Target, a ribonuclease P protein component from an unclassified Parcubacteria bacterium: MPVKLGRISRQKDFDRIWRQGKTWRNKFFVLRLLMNDLPHVRLAVVVSNKISRKAVVRNRLRRQTKEILRQALSDSAKGCDLVFIGQPSLVGGDFLEIKEAVVDLLKKSDV

Starting nanobody, numbered sequentially rather than by an antibody scheme: DVQLQASGGGSVQAGGSLRLSCVASQNLPSDWLLGWYRQVPGSQRERVALIADKNTLYAGSVEGRFTISRDNAKNSIYLQMNNLKPEDSAVYYCRALGYGDYWGQGTQVTVSS

This is the structural model for those sequences.
């Protein structure tokens, strides 16, 4: 069952995640994770200009990643802030590879 | 909780064929990532083949020789392995990945030259 995800948008929340968060990585993503006191997961997916200069490509990759996360996260997931940062290989990744990479990071981080 | 049972491994001479089967204890949604992975002692487990909905992906070393498929009525996924090589010898594990991450117990494939 897909879970409703909150959005990380405030700079102070990003700053806290950078200072205190834990990090995992694989071929396609860097994941930064910090537990929050909320009853739900908040999410940011960052695909920078370094990944692609074309906004349509960046937006597609963000949308695909968010959808995979919405499907993969359990209703019982602990309240945490998740920042998924795309790595250069993400542009050339097959959808199934991206899906595998996202879920593997969630497993590694015990989310 | 999903339980996966892998079978169909065995010993075969190079050039031969085997068909691996993996039976799930319950129906798996079509958009879950199902797949086969393999591992030799001392190495990391590597992806062999993946399937979700109608999309498939194969490791380059097996493309053209292996075929992944699923049978929703039997809650099963299969790996047809043709033209086997000694390099294909490994323990093969099936995986179902959706809201949870489930692995089968493995089945040994041994290919002799």
């Amino acid at each position: 069952m897909p879970v409703k995800l909150g959005r990380i948008s405030r700079q102070k929340d990003f700053d806290r995640i950078w200072r205190q968060g834990k990090t995992w990585r694989n071929k396609f993503f860097v994941l930064r994770l910090l537990m929050n006191d909320l009853p739900h997961v908040r999410l940011a997916v960052v695909v920078s200009n370094k990944i692609s200069r074309k906004a349509v490509v960046r937006n597609r990759l963000r949308r695909q990643t968010k959808e995979i996360l919405r499907q993969a996260l359990s209703d019982s997931a602990k309240g945490c802030d998740l920042v998924f940062i795309g790595q250069p290989s993400l542009v050339g990744g097959d959808f199934l590879e991206i899906k595998e990479a996202v879920v593997d990071l969630l497993k590694k981080s015990d989310v | 909780d999903v339980q996966l049972q892998a079978s169909g491994g065995g010993s075969v001479q190079a050039g031969g064929s085997l068909r691996l089967s993996c039976v799930a204890s319950q129906n798996l949604p079509s958009d879950w990532l199902l797949g086969w992975y393999r591992q030799v002692p001392g190495s990391q487990r590597e992806r062999v083949a993946l399937i979700a909905d109608k999309n498939t992906l194969y490791a380059g070393s097996v493309e053209g020789r292996f075929t992944i498929s699923r049978d929703n009525a039997k809650n099963s996924i299969y790996l047809q392995m043709n033209n086997l090589k000694p390099e294909d010898s490994a323990v093969y594990y099936c995986r179902a990945l959706g809201y949870g991450d489930y692995w089968g117990q493995g089945t040994q494939v041994t290919v002799s030259s």

The site centred on a helical stretch of the target, where hydrophobic Leu96 and Val103 lay among charged Glu97, Lys99, Glu100, Asp104 and Lys107. Gln71 and Ala72 formed a second helical patch. All structures and binding outcomes here were computed, not measured. Each trial edited the template, the best design up to that point.

## Trial 1: Arg95 to Lys

Changing Arg95 to Lys in CDR3 was classed as affinity-reducing in the prediction. The arginine had formed salt bridges with target Glu100 and Asp104, whereas the variant could not be placed reliably. Lysine keeps the charge, but its single amino group probably spans two carboxylates less well than arginine's broad guanidinium.

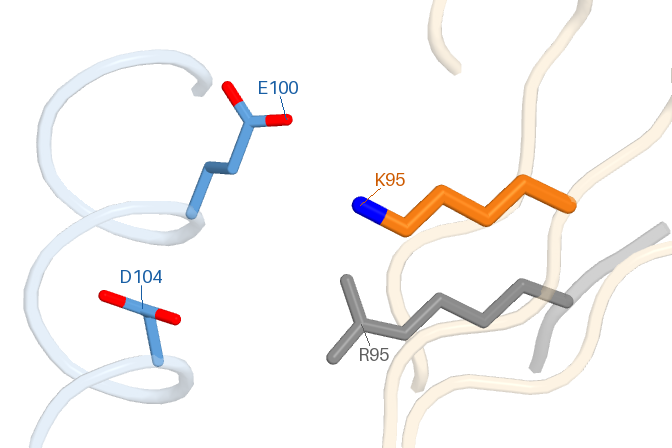
Arg95 to Lys near target Glu100 and Asp104, with the old side chain gray, the new one orange and target residues blue. These views use one predicted model apiece and draw its polar contacts as dashes; a bond that most other predictions lack is treated as absent in the text.

## Trial 2: Arg95 to Lys, Tyr99 to Pro

Once Arg95 to Lys and Tyr99 to Pro were introduced together, the predicted interaction weakened sharply, and the binding geometry was uncertain. Tyr99, in CDR3, had touched target Met1, Gln71 and Ala72 and hydrogen-bonded to the Met1 backbone. The drop exceeded that from Lys95 alone, suggesting a further cost from losing the aromatic ring or constraining the loop.

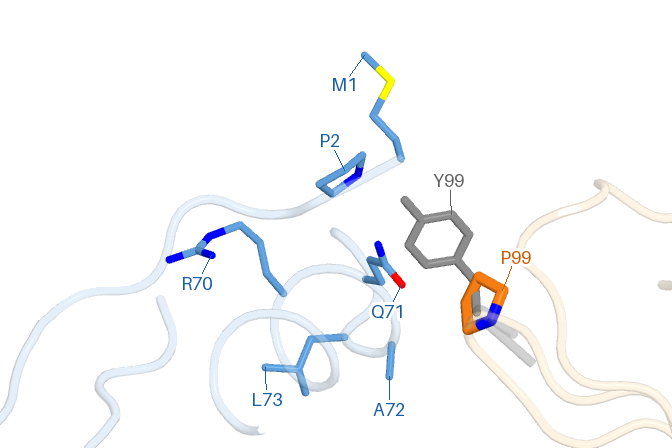
Tyr99 to Pro, overlaid on the template's pose, near target Met1, Gln71 and Ala72.

## Trial 3: Asp101 to Leu

The Asp101 to Leu variant behaved as a compromised binder in the model. This CDR3 aspartate had rested against target Lys107, close to the like charge of target Asp104. Leucine removed that potential repulsion but yielded no dependable pose, perhaps because a hydrophobic group suited these charged surroundings poorly.

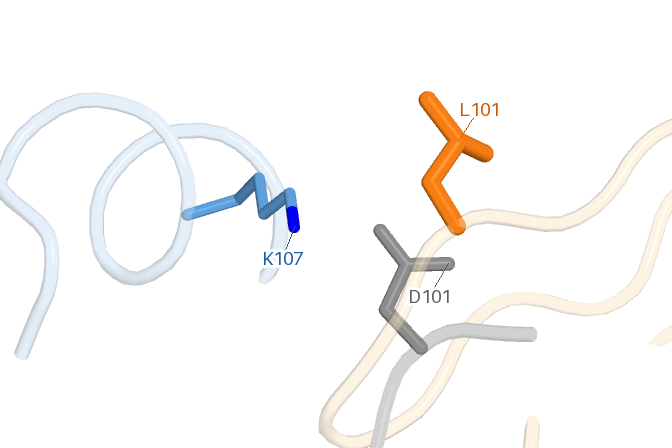
Asp101 to Leu beside target Lys107.

## Trial 4: Leu50 to Glu

After Leu50 to Glu in CDR2, the binder was predicted to hold the target more loosely than the template did. Leu50 had made a hydrophobic contact with target Leu96. The variant's placement was unresolved, but a carboxylate would match that leucine poorly and might repel target Glu100.

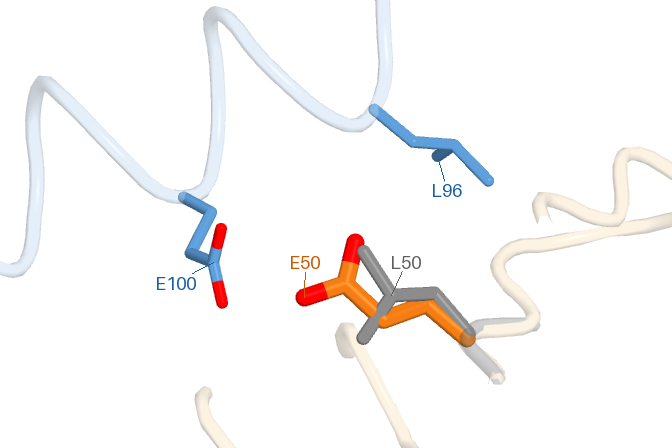
Leu50 to Glu, overlaid on the template's pose, near target Leu96 and Glu100.

## Trial 5: Asp101 to Ser

Predicted binding after Asp101 to Ser was reduced, with no trustworthy pose. A small polar residue had now lost out here, as had a hydrophobic one. The aspartate's attraction to target Lys107 may therefore have outweighed its repulsion from target Asp104, or it may have helped shape CDR3.

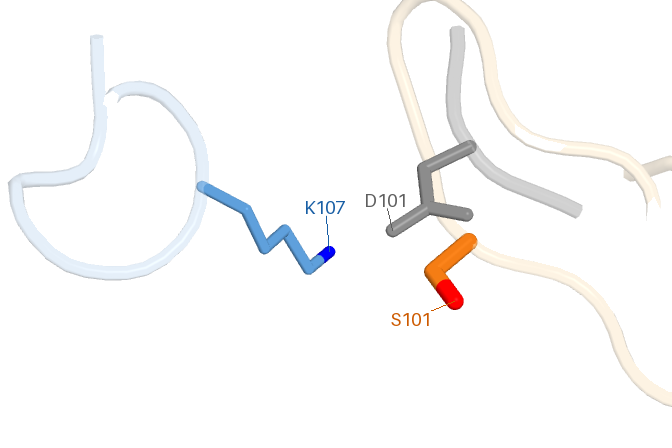
Asp101 to Ser beside target Lys107.

## Trial 6: Gly98 to Met

The Gly98 to Met variant was predicted to bind more avidly than the template, and replaced it. This CDR3 glycine had only grazed target Ala72, while methionine lay against both Gln71 and Ala72, apparently filling unused space. Binder Tyr99 also gained hydrogen bonds to the target's Gln71 backbone and, through its own backbone, to Lys107. Binder Leu57 reached target Leu96.

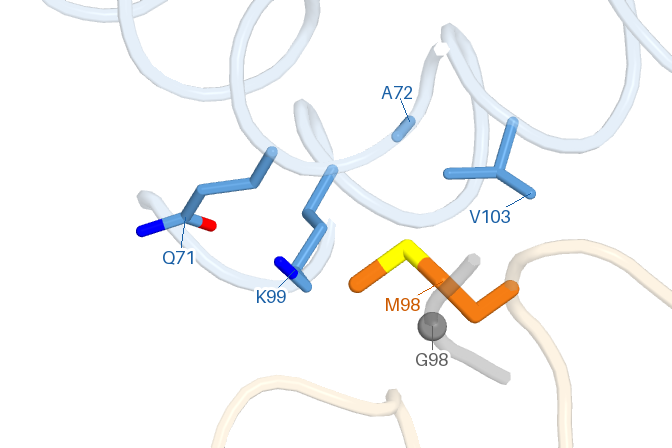
Gly98 to Met among target Gln71, Ala72, Lys99 and Val103.

## Trial 7: Arg95 to Gly

The prediction classed Arg95 to Gly as strongly affinity-reducing. Glycine left no side chain to pair with target Glu100 and Asp104, and no reliable complex emerged. Together with the lysine result, this suggested that both the charge and the shape of arginine mattered.

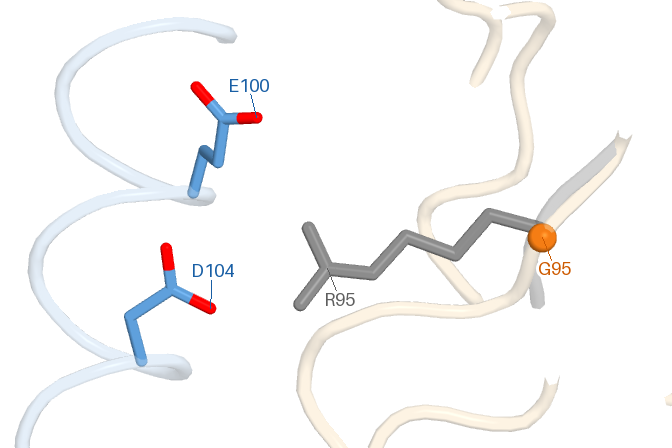
Arg95 to Gly, overlaid on the template's pose, near target Glu100 and Asp104.

## Trial 8: Asn55 to Met

With Asn55 to Met introduced in CDR2, the modelled interaction weakened greatly and the pose became uncertain. Asn55 had sat against target Leu96, seemingly a good partner for methionine. That contact did not explain the loss, though asparagine may have supported the loop's turn.

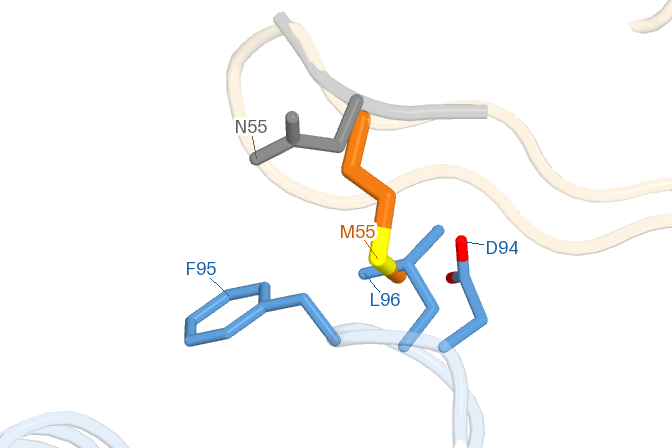
Asn55 to Met, overlaid on the template's pose, near target Asp94, Phe95 and Leu96.

## Trial 9: Asp31 to Tyr

Variant Asp31 to Tyr behaved as an improved binder in the prediction and became the template. This CDR1 position kept its backbone hydrogen bond to target Lys99 and added contact with target Gln71. The broad ring plausibly covered surface that the short aspartate had left exposed.

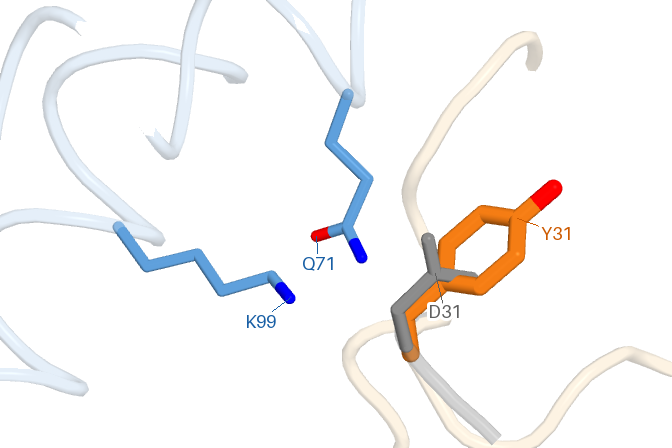
Asp31 to Tyr beside target Gln71 and Lys99.

## Trial 10: Leu50 to Tyr

After Leu50 to Tyr, the binder was expected to grip the target more loosely. Tyrosine gave up target Leu96 to contact and hydrogen-bond with Glu100. Binder Asp101 moved away from target Asp104 and formed a salt bridge with Lys107. However, binder Arg95 lost its bridge to Asp104, and binder Tyr99 its bond to Lys107. The new polar contacts apparently did not repay those lost.

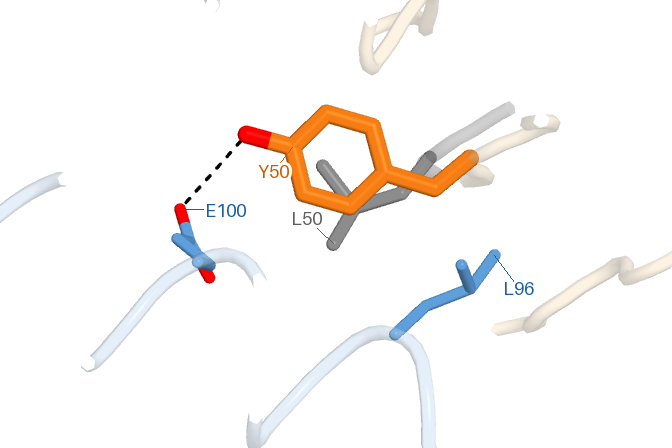
Leu50 to Tyr near target Leu96 and Glu100.

## Trial 11: Tyr31 to Asp, Asn55 to Ser

Computed binding after Tyr31 to Asp and Asn55 to Ser was greatly reduced, without a credible pose. The edits removed the ring beside target Gln71 and shortened the side chain beside target Leu96. The earlier template with Asp31 had docked, so serine probably added to the damage, although the shares were unclear.

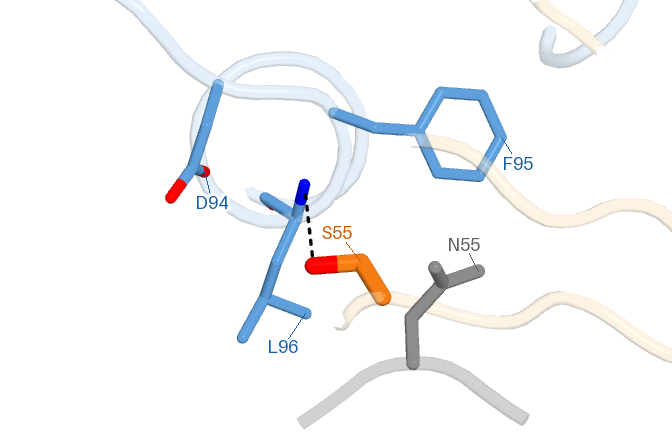
Asn55 to Ser near target Asp94, Phe95 and Leu96.

## Trial 12: Arg95 to Gly

Arg95 to Gly, now on the template carrying Tyr31, was predicted to bind far less avidly. Again the variant had no settled placement. The added contact with target Gln71 apparently could not make up for the salt bridges to Glu100 and Asp104.

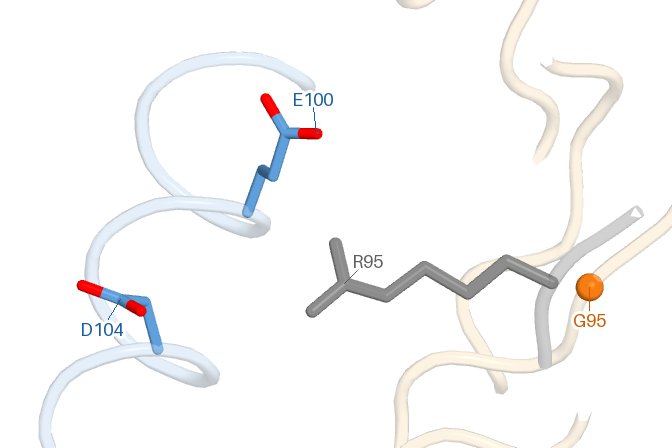
Arg95 to Gly near target Glu100 and Asp104.

## Trial 13: Leu97 to Pro

Leu97 to Pro in CDR3 was computed to be strongly affinity-reducing, leaving the pose in doubt. Leucine had met target Val103 in a hydrophobic pairing. Proline has less reach and restricts the backbone, so it may have both broken that contact and displaced neighbouring binder residues.

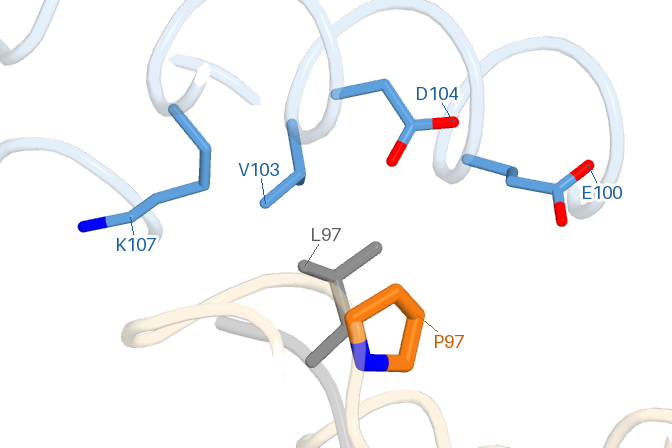
Leu97 to Pro, overlaid on the template's pose, near target Glu100, Val103, Asp104 and Lys107.

## Trial 14: Ala52 to Glu, Thr56 to Lys

Once Ala52 to Glu and Thr56 to Lys were introduced in CDR2, the predicted interaction strengthened, and both were carried forward. Ala52 had simply touched target Lys99; glutamate added a salt bridge to it and contact with target Leu96. Position 56 only brushed Leu96, before and after. Binder Leu97 also reached target Glu100, and binder Tyr99 reached target Asp75. The salt bridge offered a plausible explanation, but neither edit was tested alone.

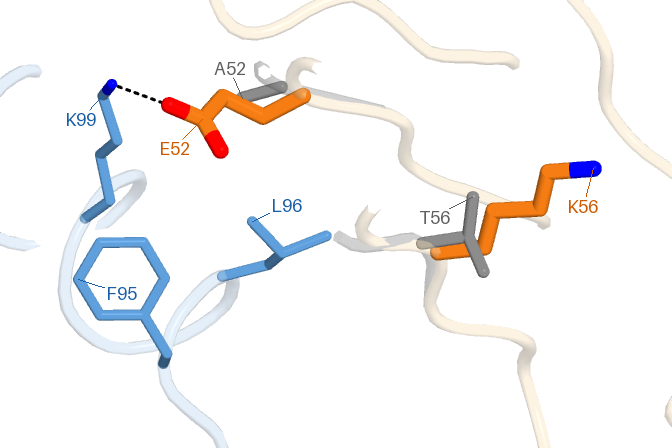
Ala52 to Glu and Thr56 to Lys near target Phe95, Leu96 and Lys99.

## Trial 15: Tyr31 to Leu

Variant Tyr31 to Leu was modelled as a poorer binder than the template. Leucine preserved the contact with target Gln71 and the backbone bond to Lys99, but other contacts shifted. Binder Tyr99 lost target Asp75, and its hydrogen bond to target Ser74 gave way to simple contact. Target Glu100 touched binder Leu50 instead of Leu97. The ring at position 31 may thus have helped seat CDR3.

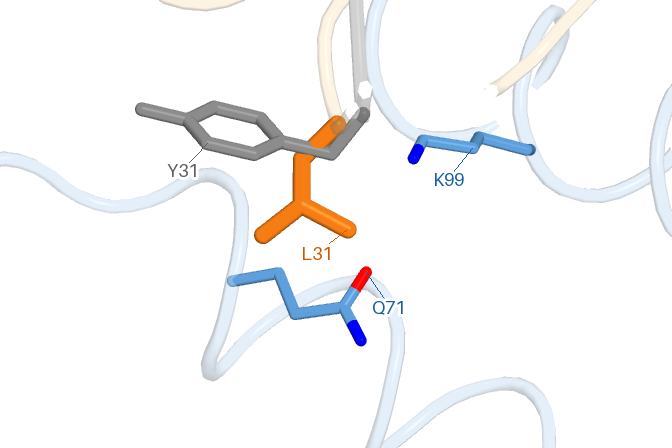
Tyr31 to Leu beside target Gln71 and Lys99.

## Trial 16: Leu33 to Phe

After Leu33 to Phe in CDR1, the predicted hold on the target was much looser, and no convincing arrangement emerged. Leu33 had nestled against target Leu96 and Glu100. Phenylalanine is also hydrophobic, but its larger, rigid ring probably crowded this central position.

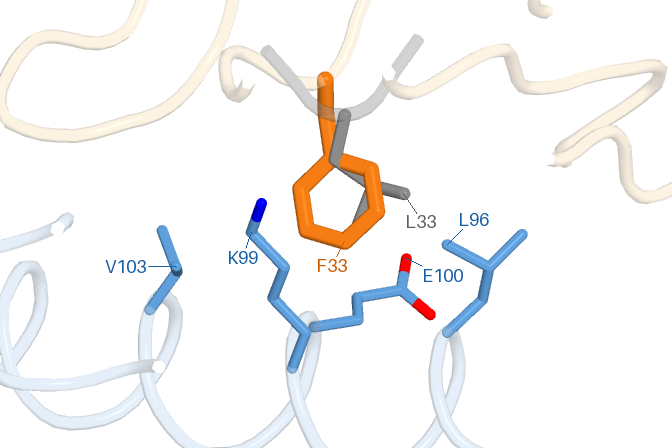
Leu33 to Phe among target Leu96, Lys99, Glu100 and Val103.

## The final design

The best design came from trial 14 and combined Asp31 to Tyr, Ala52 to Glu, Thr56 to Lys and Gly98 to Met. It was predicted to bind far better than the starting nanobody, with moderate confidence in its interface.

Final sequence: DVQLQASGGGSVQAGGSLRLSCVASQNLPSYWLLGWYRQVPGSQRERVALIEDKNKLYAGSVEGRFTISRDNAKNSIYLQMNNLKPEDSAVYYCRALMYGDYWGQGTQVTVSS

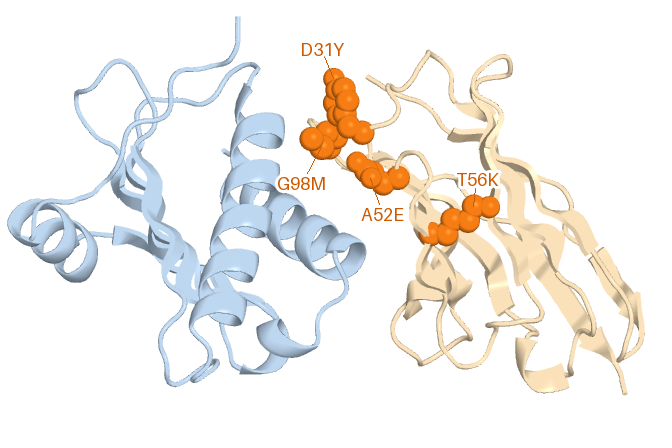
The final complex, with the target pale blue, the binder pale orange and side chains that differ from the start as orange spheres.

## What this target wanted

The predictions favored arginine at binder position 95, bridging target Glu100 and Asp104. Framework Tyr37 and Arg47, never edited, also engaged Glu100, with Arg47 reaching Glu97 too. Leucines at binder positions 33, 50 and 57 covered target Leu96, and another at 97 covered Val103.

Around target Gln71 and Ala72, the models preferred substantial side chains: binder Tyr31, Met98 and Tyr99. Binder Glu52 complemented target Lys99, though it was only tested alongside Lys56.

The predictions argued against proline at binder position 97 and probably 99, aromatic rings at 33 or 50, and an acid at 50. They also favored keeping binder Asn55 and Asp101, even though the latter lay near a like charge.